The starting design was a 74-residue minibinder that laid its second and third helices against a largely helical face of an aldolase from unclassified Alphaproteobacteria.

Target sequence: MNGFTRRERAFEAKFLHDEELKFRINTKRNHLFGLWAAGLLGYKSEKAERYIAEVILADCQKTHEDDVLHKVLRDLKAAKIKISEHRIRKELGKCWEAACEMVMNDKEL

Starting design: GKKDEVRAWFRQKFKKLREQRINIPPEFVTEVAELFVEHVDKNDDETEEKIEKQLEKFIEQVLLLAAERAEKNQ

Structure prediction before any mutation:
């Protein structure tokens, strides 16, 4: 394999990289947000892991709305946890920012 | 039915990961498969095409997190 072929693949990797970054960031966001919500619900260990999978599933339901936010809101309300929708939305934004930092720092190594 | 097909799909996907020496606890595989089966049951008027797209997205995110955990435990 020569150096010219390696440069071509590096260029193609950069072009496709935005979609991979978005996928990794979205996955990490769902992980962080699910962990936060599971903590409020009192879920630990395997139950927290199951809840994170539930958050991921909500994100995969292919809607225009943020189904992740609405799922967590419903679950917290059903558990009688007093928290405003505004506070939950703010946390989702923090999870997105943290996910971006984690994924971008991991990429740069 | 559809539920059994979904369960078989999950088992096959995670079996392939084990063959690649990605160690995923079997109880976790069972739990996430049942979670998706429950989703399919609740949305039984969805088309097979939509369910397959949802499954692909769900499985890929779950696999990514499981693979990351396996690397950390090395």
């Amino acid at each position: 394999m020569n150096g010219f072929t390696r440069r071509e693949r590096a260029f193609e990797a950069k072009f496709l990289h935005d979609e991979e970054l978005k996928f990794r960031i979205n996955t990490k966001r769902n992980h962080l947000f699910g962990l936060w919500a599971a903590g409020l619900l009192g879920y630990k260990s395997e139950k927290a892991e199951r809840y994170i999978a539930e958050v991921i599933l909500a994100d995969c339901q292919k809607t225009h709305e943020d189904d992740v936010l609405h799922k967590v809101l419903r679950d917290l309300k059903a558990a009688k946890i007093k928290i405003s929708e505004h506070r939950i939305r703010k946390e989702l934004g923090k999870c997105w920012e943290a996910a971006c930092e984690m994924v971008m720092n991991d990429k740069e190594l | 039915g559809k539920k059994d097909e979904v369960r078989a799909w999950f088992r096959q996907k995670f079996k392939k990961l084990r063959e690649q020496r990605i160690n995923i606890p079997p109880e976790f595989v069972t739990e996430v498969a049942e979670l998706f089966v429950e989703h399919v049951d609740k949305n039984d008027d969805e088309t097979e095409e939509k369910i397959e797209k949802q499954l692909e997205k769900f499985i890929e995110q779950v696999l990514l997190l499981a693979a990351e955990r396996a690397e950390k435990n090395q």

Binder helix 2 rested on the target's Ala53, Glu54, Leu57 and Gln61. Helix 3 shared part of that surface and extended across the target's Phe23, Thr27 and His31, ending in salt bridges to Lys28 and Glu49. All structures and outcomes here were computed, not measured. Each trial made swaps in the best binder so far, the parent sequence, and was compared with it.

## Trial 1: L65A and R69E

In helix 3, binder Leu65 touched the target's Thr27 and His31, and binder Arg69 formed a salt bridge with target Glu49. The model indicated impaired binding for L65A with R69E. Ala65 reached only His31, while Glu69 hydrogen-bonded to that histidine but now lay against Glu49, another acid. Lost nonpolar contact and the reversed charge probably outweighed the new bond.

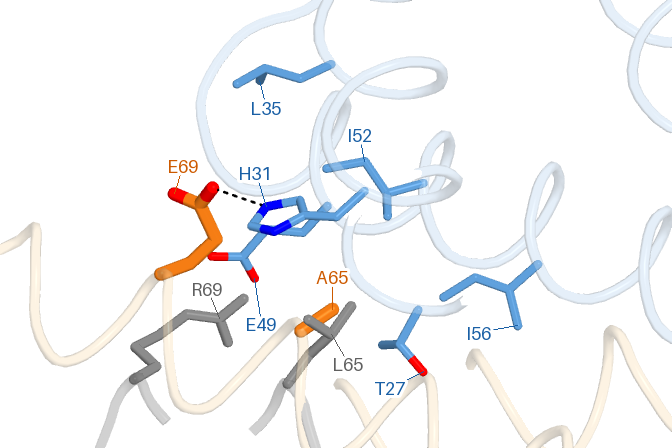
L65A and R69E near target Thr27, His31 and Glu49, with old side chains gray, new ones orange and target residues blue. In every panel, a dashed line is a polar contact in that particular model; the text follows the consensus of the predictions, so the two can differ.

## Trial 2: E31M and E71R

Binder Glu31, in helix 2, only grazed target Arg50, and Glu71, near the end of helix 3, had no lasting partner. The binder bearing E31M and E71R was predicted to far outperform the parent sequence, and replaced it. Met31 lay across the target's Glu49, Arg50 and Ala53, while Arg71 remained unengaged. Flexible, nonpolar methionine can cover both an alanine and the carbon stems of charged residues, making it the likelier contributor, although neither swap was tested alone.

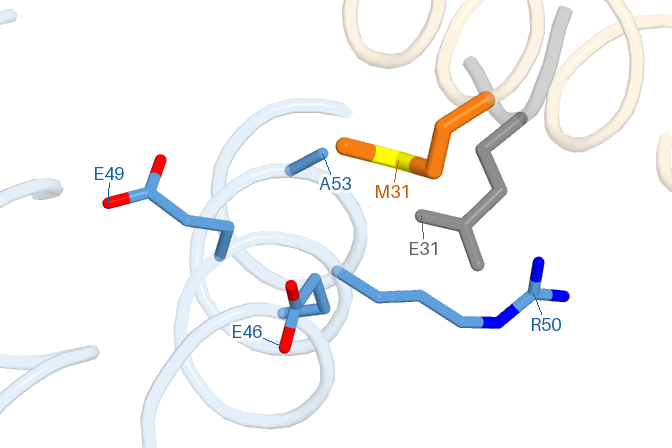
E31M beside target Glu49, Arg50 and Ala53.

## Trial 3: L35H and R71I

Binder Leu35 sat against the target's Ala53 and Glu54, whereas Arg71 made no steady contact. L35H with R71I was strongly unfavorable in the prediction. The model could not place the variant reliably, so no new contacts could be read. A polar ring may have fitted poorly where leucine had covered the target helix.

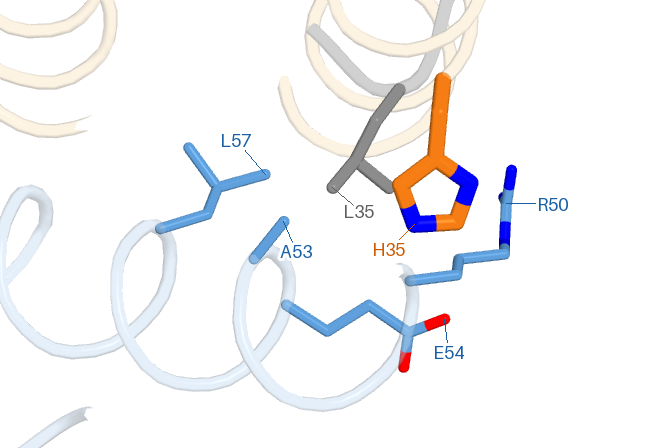
L35H laid onto the parent's pose, near target Arg50, Ala53, Glu54 and Leu57.

## Trial 4: Q61N and L65R

Binder Gln61, in helix 3, touched the target's Phe23, Thr27 and Ile56 and hydrogen-bonded to Asn30; binder Leu65 touched target His31. Computed binding was greatly impaired by Q61N with L65R. The shorter Asn61 kept its neighbors but bonded to Thr27 instead of Asn30. Arg65 gained a hydrogen bond to His31 and a salt bridge to target Glu49. These gains apparently did not repay the lost Asn30 bond or the cost of stripping water from a charged group.

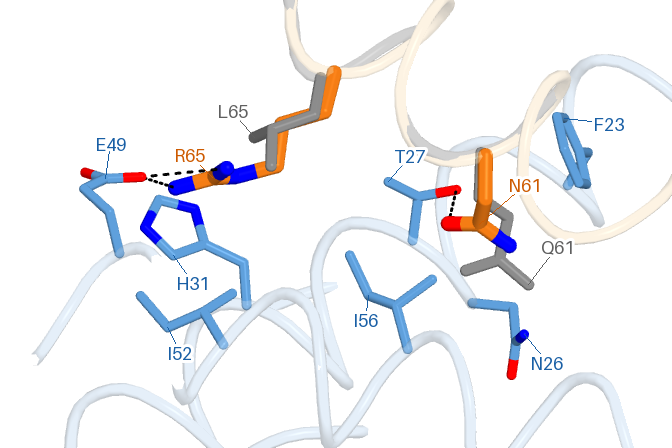
Q61N and L65R near target Phe23, Thr27, His31 and Glu49, with the old binder laid onto the new pose.

## Trial 5: F36I and L64R

Binder Phe36 met target Leu57, and binder Leu64 covered the target's Phe23, Arg24 and Thr27. With F36I and L64R, the binder was expected to underperform the parent sequence. Ile36 lost steady contact. Arg64 formed a salt bridge with target Glu20, but left Thr27 and brought its positive charge close to Arg24. Reduced nonpolar coverage and charge repulsion were both plausible costs.

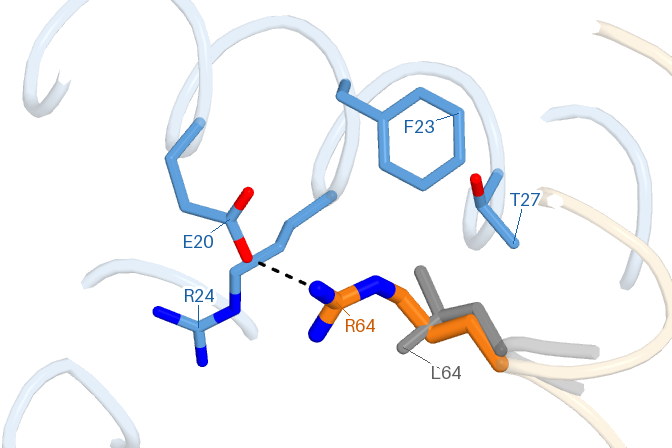
L64R among target Glu20, Phe23, Arg24 and Thr27.

## Trial 6: E60R and L64Y

Binder Glu60 leaned on target Phe23, and binder Leu64 on Phe23, Arg24 and Thr27. The modelled effect of E60R with L64Y was favorable, and both were carried into the parent sequence. Arg60 kept the Phe23 contact and added a salt bridge to target Glu20. Tyr64 retained all of leucine's partners, and binder Leu65 regained a contact with Thr27 lost in trial 2. Complementary charge and a broad, uncharged ring probably suited this patch, though their shares could not be separated.

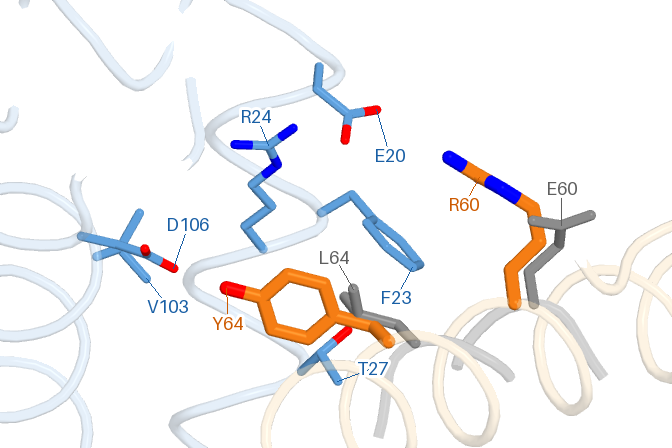
E60R and L64Y beside target Glu20, Phe23, Arg24 and Thr27.

## Trial 7: Q54H and R60Y

Binder Gln54 touched target Gln61, while binder Arg60 engaged the target's Glu20 and Phe23. The calculation showed severely impaired binding for Q54H with R60Y. His54 added contact with target Cys60 and a hydrogen bond to the backbone of target Gln61. Tyr60 stayed on Phe23 but could form no salt bridge. That loss offered the clearest explanation, although histidine may have carried its own cost.

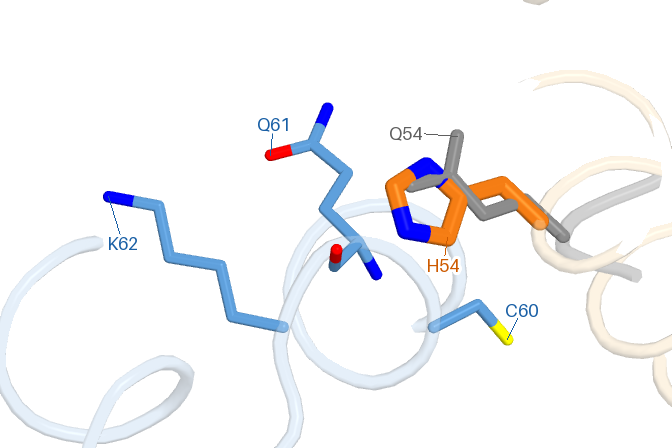
Q54H near target Cys60, Gln61 and Lys62.

## Trial 8: H39F and R69E

Binder His39, in helix 2, touched the target's Leu57 and Gln61 and hydrogen-bonded to the latter; binder Arg69 paired with target Glu49. The variant carrying H39F and R69E fell behind the parent sequence in the prediction. Phe39 kept both neighbors, but its ring lacked the nitrogen needed for the bond, and Glu69 had no stable partner. Either missing polar interaction could have mattered.

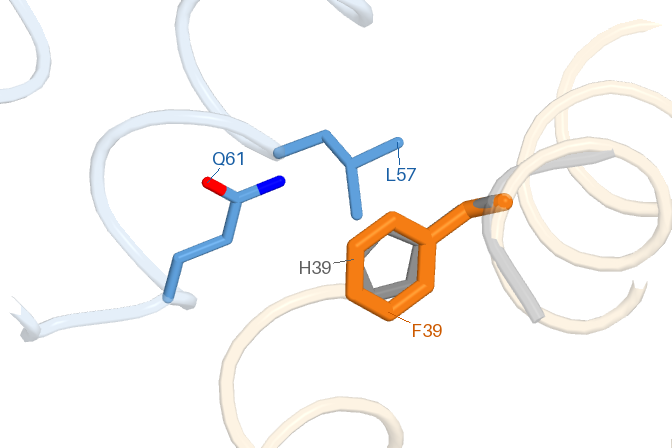
H39F against target Leu57 and Gln61.

## Trial 9: H39F and Q61K

Binder His39 hydrogen-bonded to target Gln61, and the binder's own Gln61 to target Asn30. H39F with Q61K was computed to be unfavorable. Both bonds disappeared, although Lys61 kept the surrounding contacts, reached target Cys60 and formed a salt bridge with Asp59. The new charge pair seemed insufficient to replace the neutral hydrogen bonds.

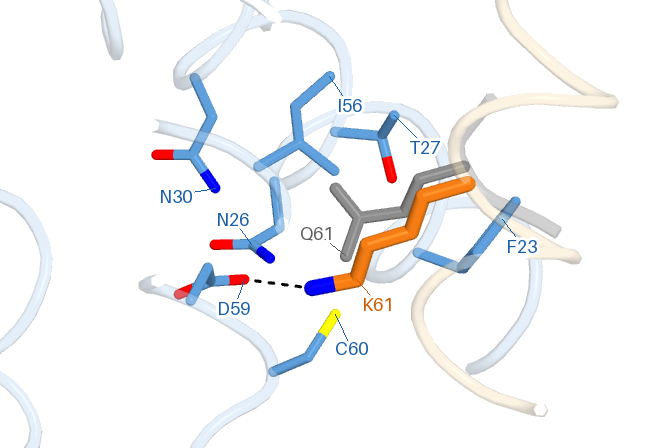
Q61K among target Phe23, Thr27, Asn30, Ile56 and Asp59.

## Trial 10: V32L and Q61I

Binder Val32 just brushed target Ala53, and binder Gln61 lay among the target's Phe23, Thr27, Asn30 and Ile56. Predicted binding was impaired by V32L with Q61I. Leu32 remained marginal, and Ile61 preserved the nonpolar contacts without the Asn30 bond. This suggested that filling the site was not enough without the amide's polar tip.

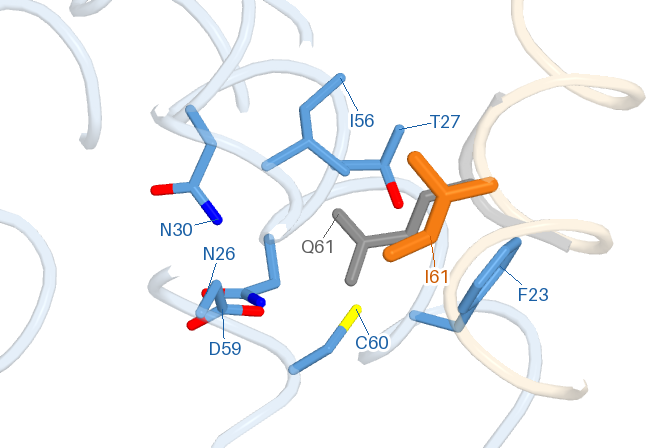
Q61I near target Phe23, Thr27, Asn30 and Ile56.

## Trial 11: M31Q and R69K

Binder Met31 spanned the target's Glu49, Arg50 and Ala53, and binder Arg69 bridged to Glu49. The binder bearing M31Q and R69K was modelled to underperform the parent sequence. Lys69 preserved the salt bridge, whereas Gln31 touched only Arg50. Since glutamine is about as long as methionine, the result pointed to nonpolar character as the need at position 31, without clearing lysine of a role.

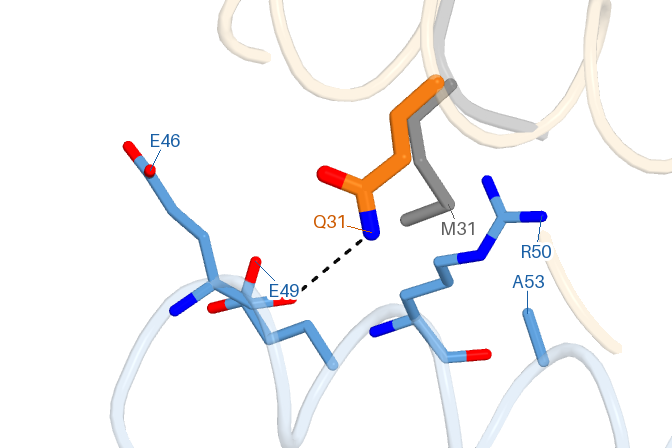
M31Q beside target Glu49, Arg50 and Ala53.

## Trial 12: L65V and R71W

Binder Leu65 rested on the target's Thr27 and His31, while Arg71 had no regular partner. L65V with R71W had an unfavorable predicted effect. Val65 only skimmed Thr27, His31 and target Ile56, and Trp71 found no steady contact. Valine, like alanine earlier, was probably too short to fill leucine's place.

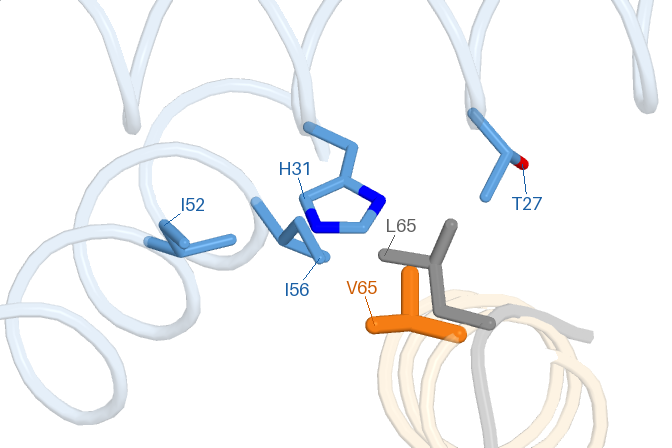
L65V near target Thr27, His31 and Ile56.

## Trial 13: F36M and Q61V

Binder Phe36 touched target Leu57, and binder Gln61 reached the target's Phe23, Thr27, Asn30 and Ile56. The model gave sharply impaired binding for F36M with Q61V. The pose shifted: Met36 lost steady contact, Val61 touched only Ile56 and Leu57, and binder Phe58 came away from target Ala53 and Ile56. Changing both central side chains apparently unseated their neighbors too.

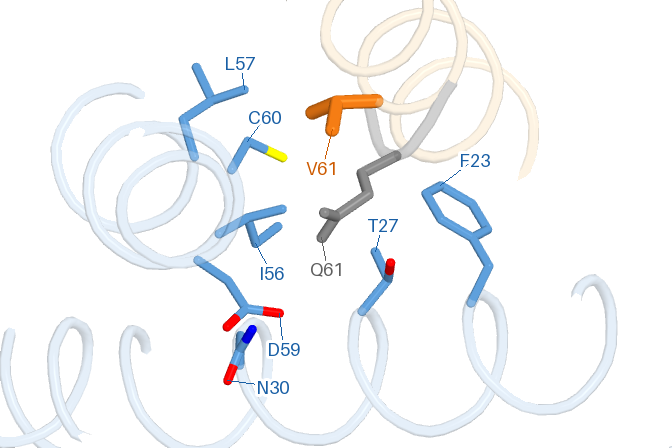
Q61V with target Phe23, Thr27, Asn30, Ile56 and Leu57.

## Trial 14: K57W and F58D

In helix 3, binder Lys57 lay against target Cys60, and binder Phe58 covered the target's Ala53, Ile56 and Leu57. With K57W and F58D, the binder was predicted to fall far below the parent sequence. No dependable bound arrangement emerged. Putting a small acid over a nonpolar patch was the likely cause, though the bulky tryptophan could have contributed.

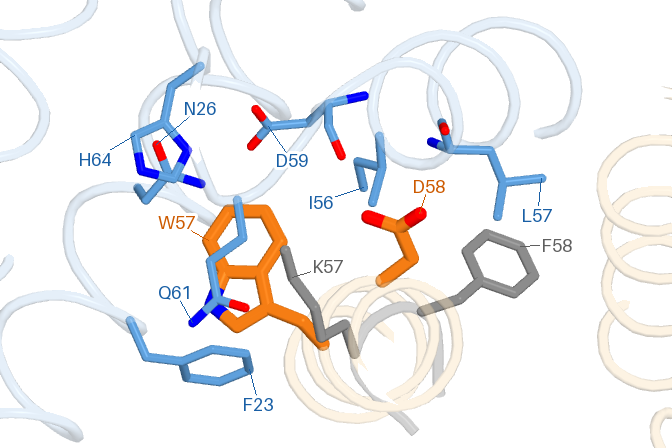
K57W and F58D near target Ile56, Leu57 and Asp59.

## Trial 15: V32L and E38I

In helix 2, binder Val32 grazed target Ala53, and binder Glu38 formed a salt bridge with target Arg50. V32L with E38I was unfavorable in the model. Leu32 again added little contact, and Ile38 scarcely reached Arg50. The lost charge pair offered a reason, but V32L was never tested alone.

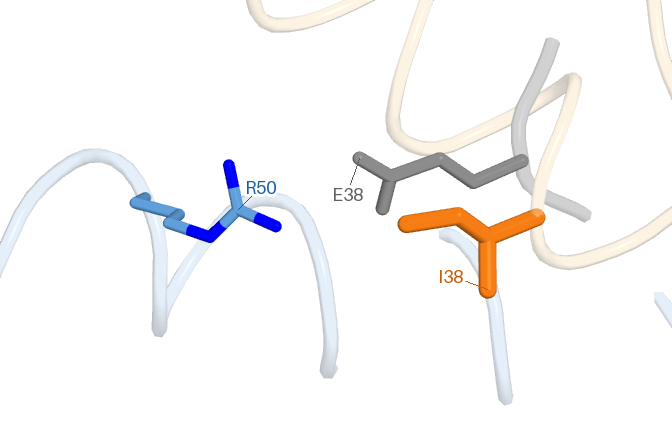
E38I beside target Arg50.

## Trial 16: M31S and Q61D

Binder Met31 covered the target's Glu49, Arg50 and Ala53, and binder Gln61 bonded to target Asn30 amid Phe23, Thr27 and Ile56. Computed binding weakened with M31S and Q61D. Ser31 merely brushed Arg50, while Asp61 kept only Ile56 and sat near the like charge of target Asp59. Binder Arg60 also lost its bridge to target Glu20. Both replacements seemed too short and polar for their sites.

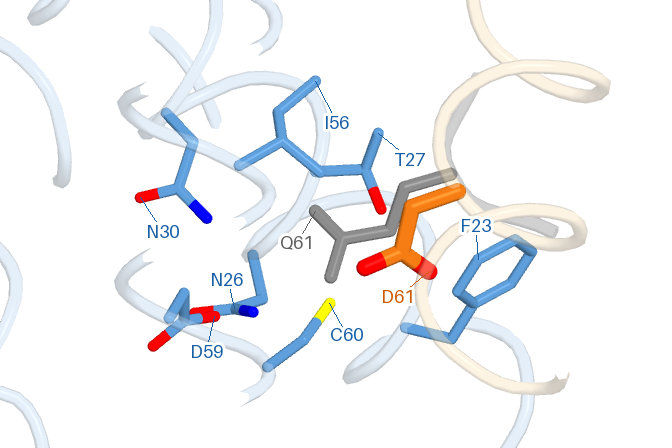
Q61D near target Asn30, Ile56 and Asp59.

## Trial 17: V32G and L35V

Binder Val32 lightly touched target Ala53, and binder Leu35 lay along the target's Arg50, Ala53 and Glu54. The binder bearing V32G and L35V was expected to bind less well than the parent sequence. Both positions kept their partners, so the contacts did not explain the decline. Glycine and valine favor helices less than the residues they replaced, which may have loosened helix 2.

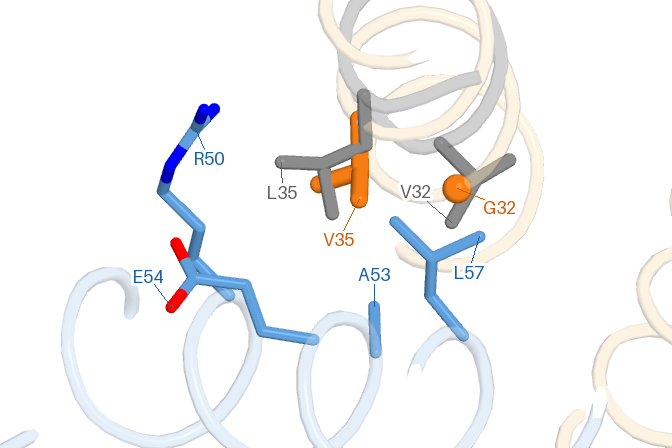
V32G and L35V near target Arg50, Ala53, Glu54 and Leu57.

## What the predictions favored

The best design came from trial 6 and carried E31M, E60R, L64Y and E71R. Its interface was modelled with confidence, and its predicted binding was far better than that of the start.

Final design: GKKDEVRAWFRQKFKKLREQRINIPPEFVTMVAELFVEHVDKNDDETEEKIEKQLEKFIRQVLYLAAERARKNQ

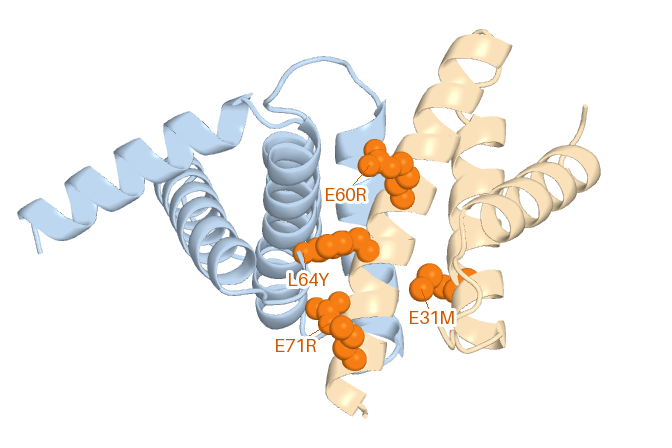
The final complex, with the target pale blue, the binder pale orange and side chains that differ from the start as orange spheres.

Because swaps came in pairs, preferences at single positions remained inferences. The predictions favored substantial nonpolar side chains over the target surface from Glu49 to Leu57, supplied by binder Met31, Leu35, Phe36 and Phe58. Along the target's Phe23, Arg24, Thr27 and His31, they favored the ring of binder Tyr64 and the reach of Leu65.

Polar positions appeared to need particular partners. Every variant replacing binder Gln61 lost the hydrogen bond to target Asn30 and fared worse in the model, as did both that removed the bond from binder His39 to target Gln61. Around these, the favored pattern set binder Arg60 against target Glu20, Arg69 against Glu49, and Glu38 against Arg50. Position 71 never made steady contact.

The predictions argued against shrinking the nonpolar side chains or making them polar, placing like charges near target Arg24, Glu49 or Asp59, and trading an established hydrogen bond for a new salt bridge.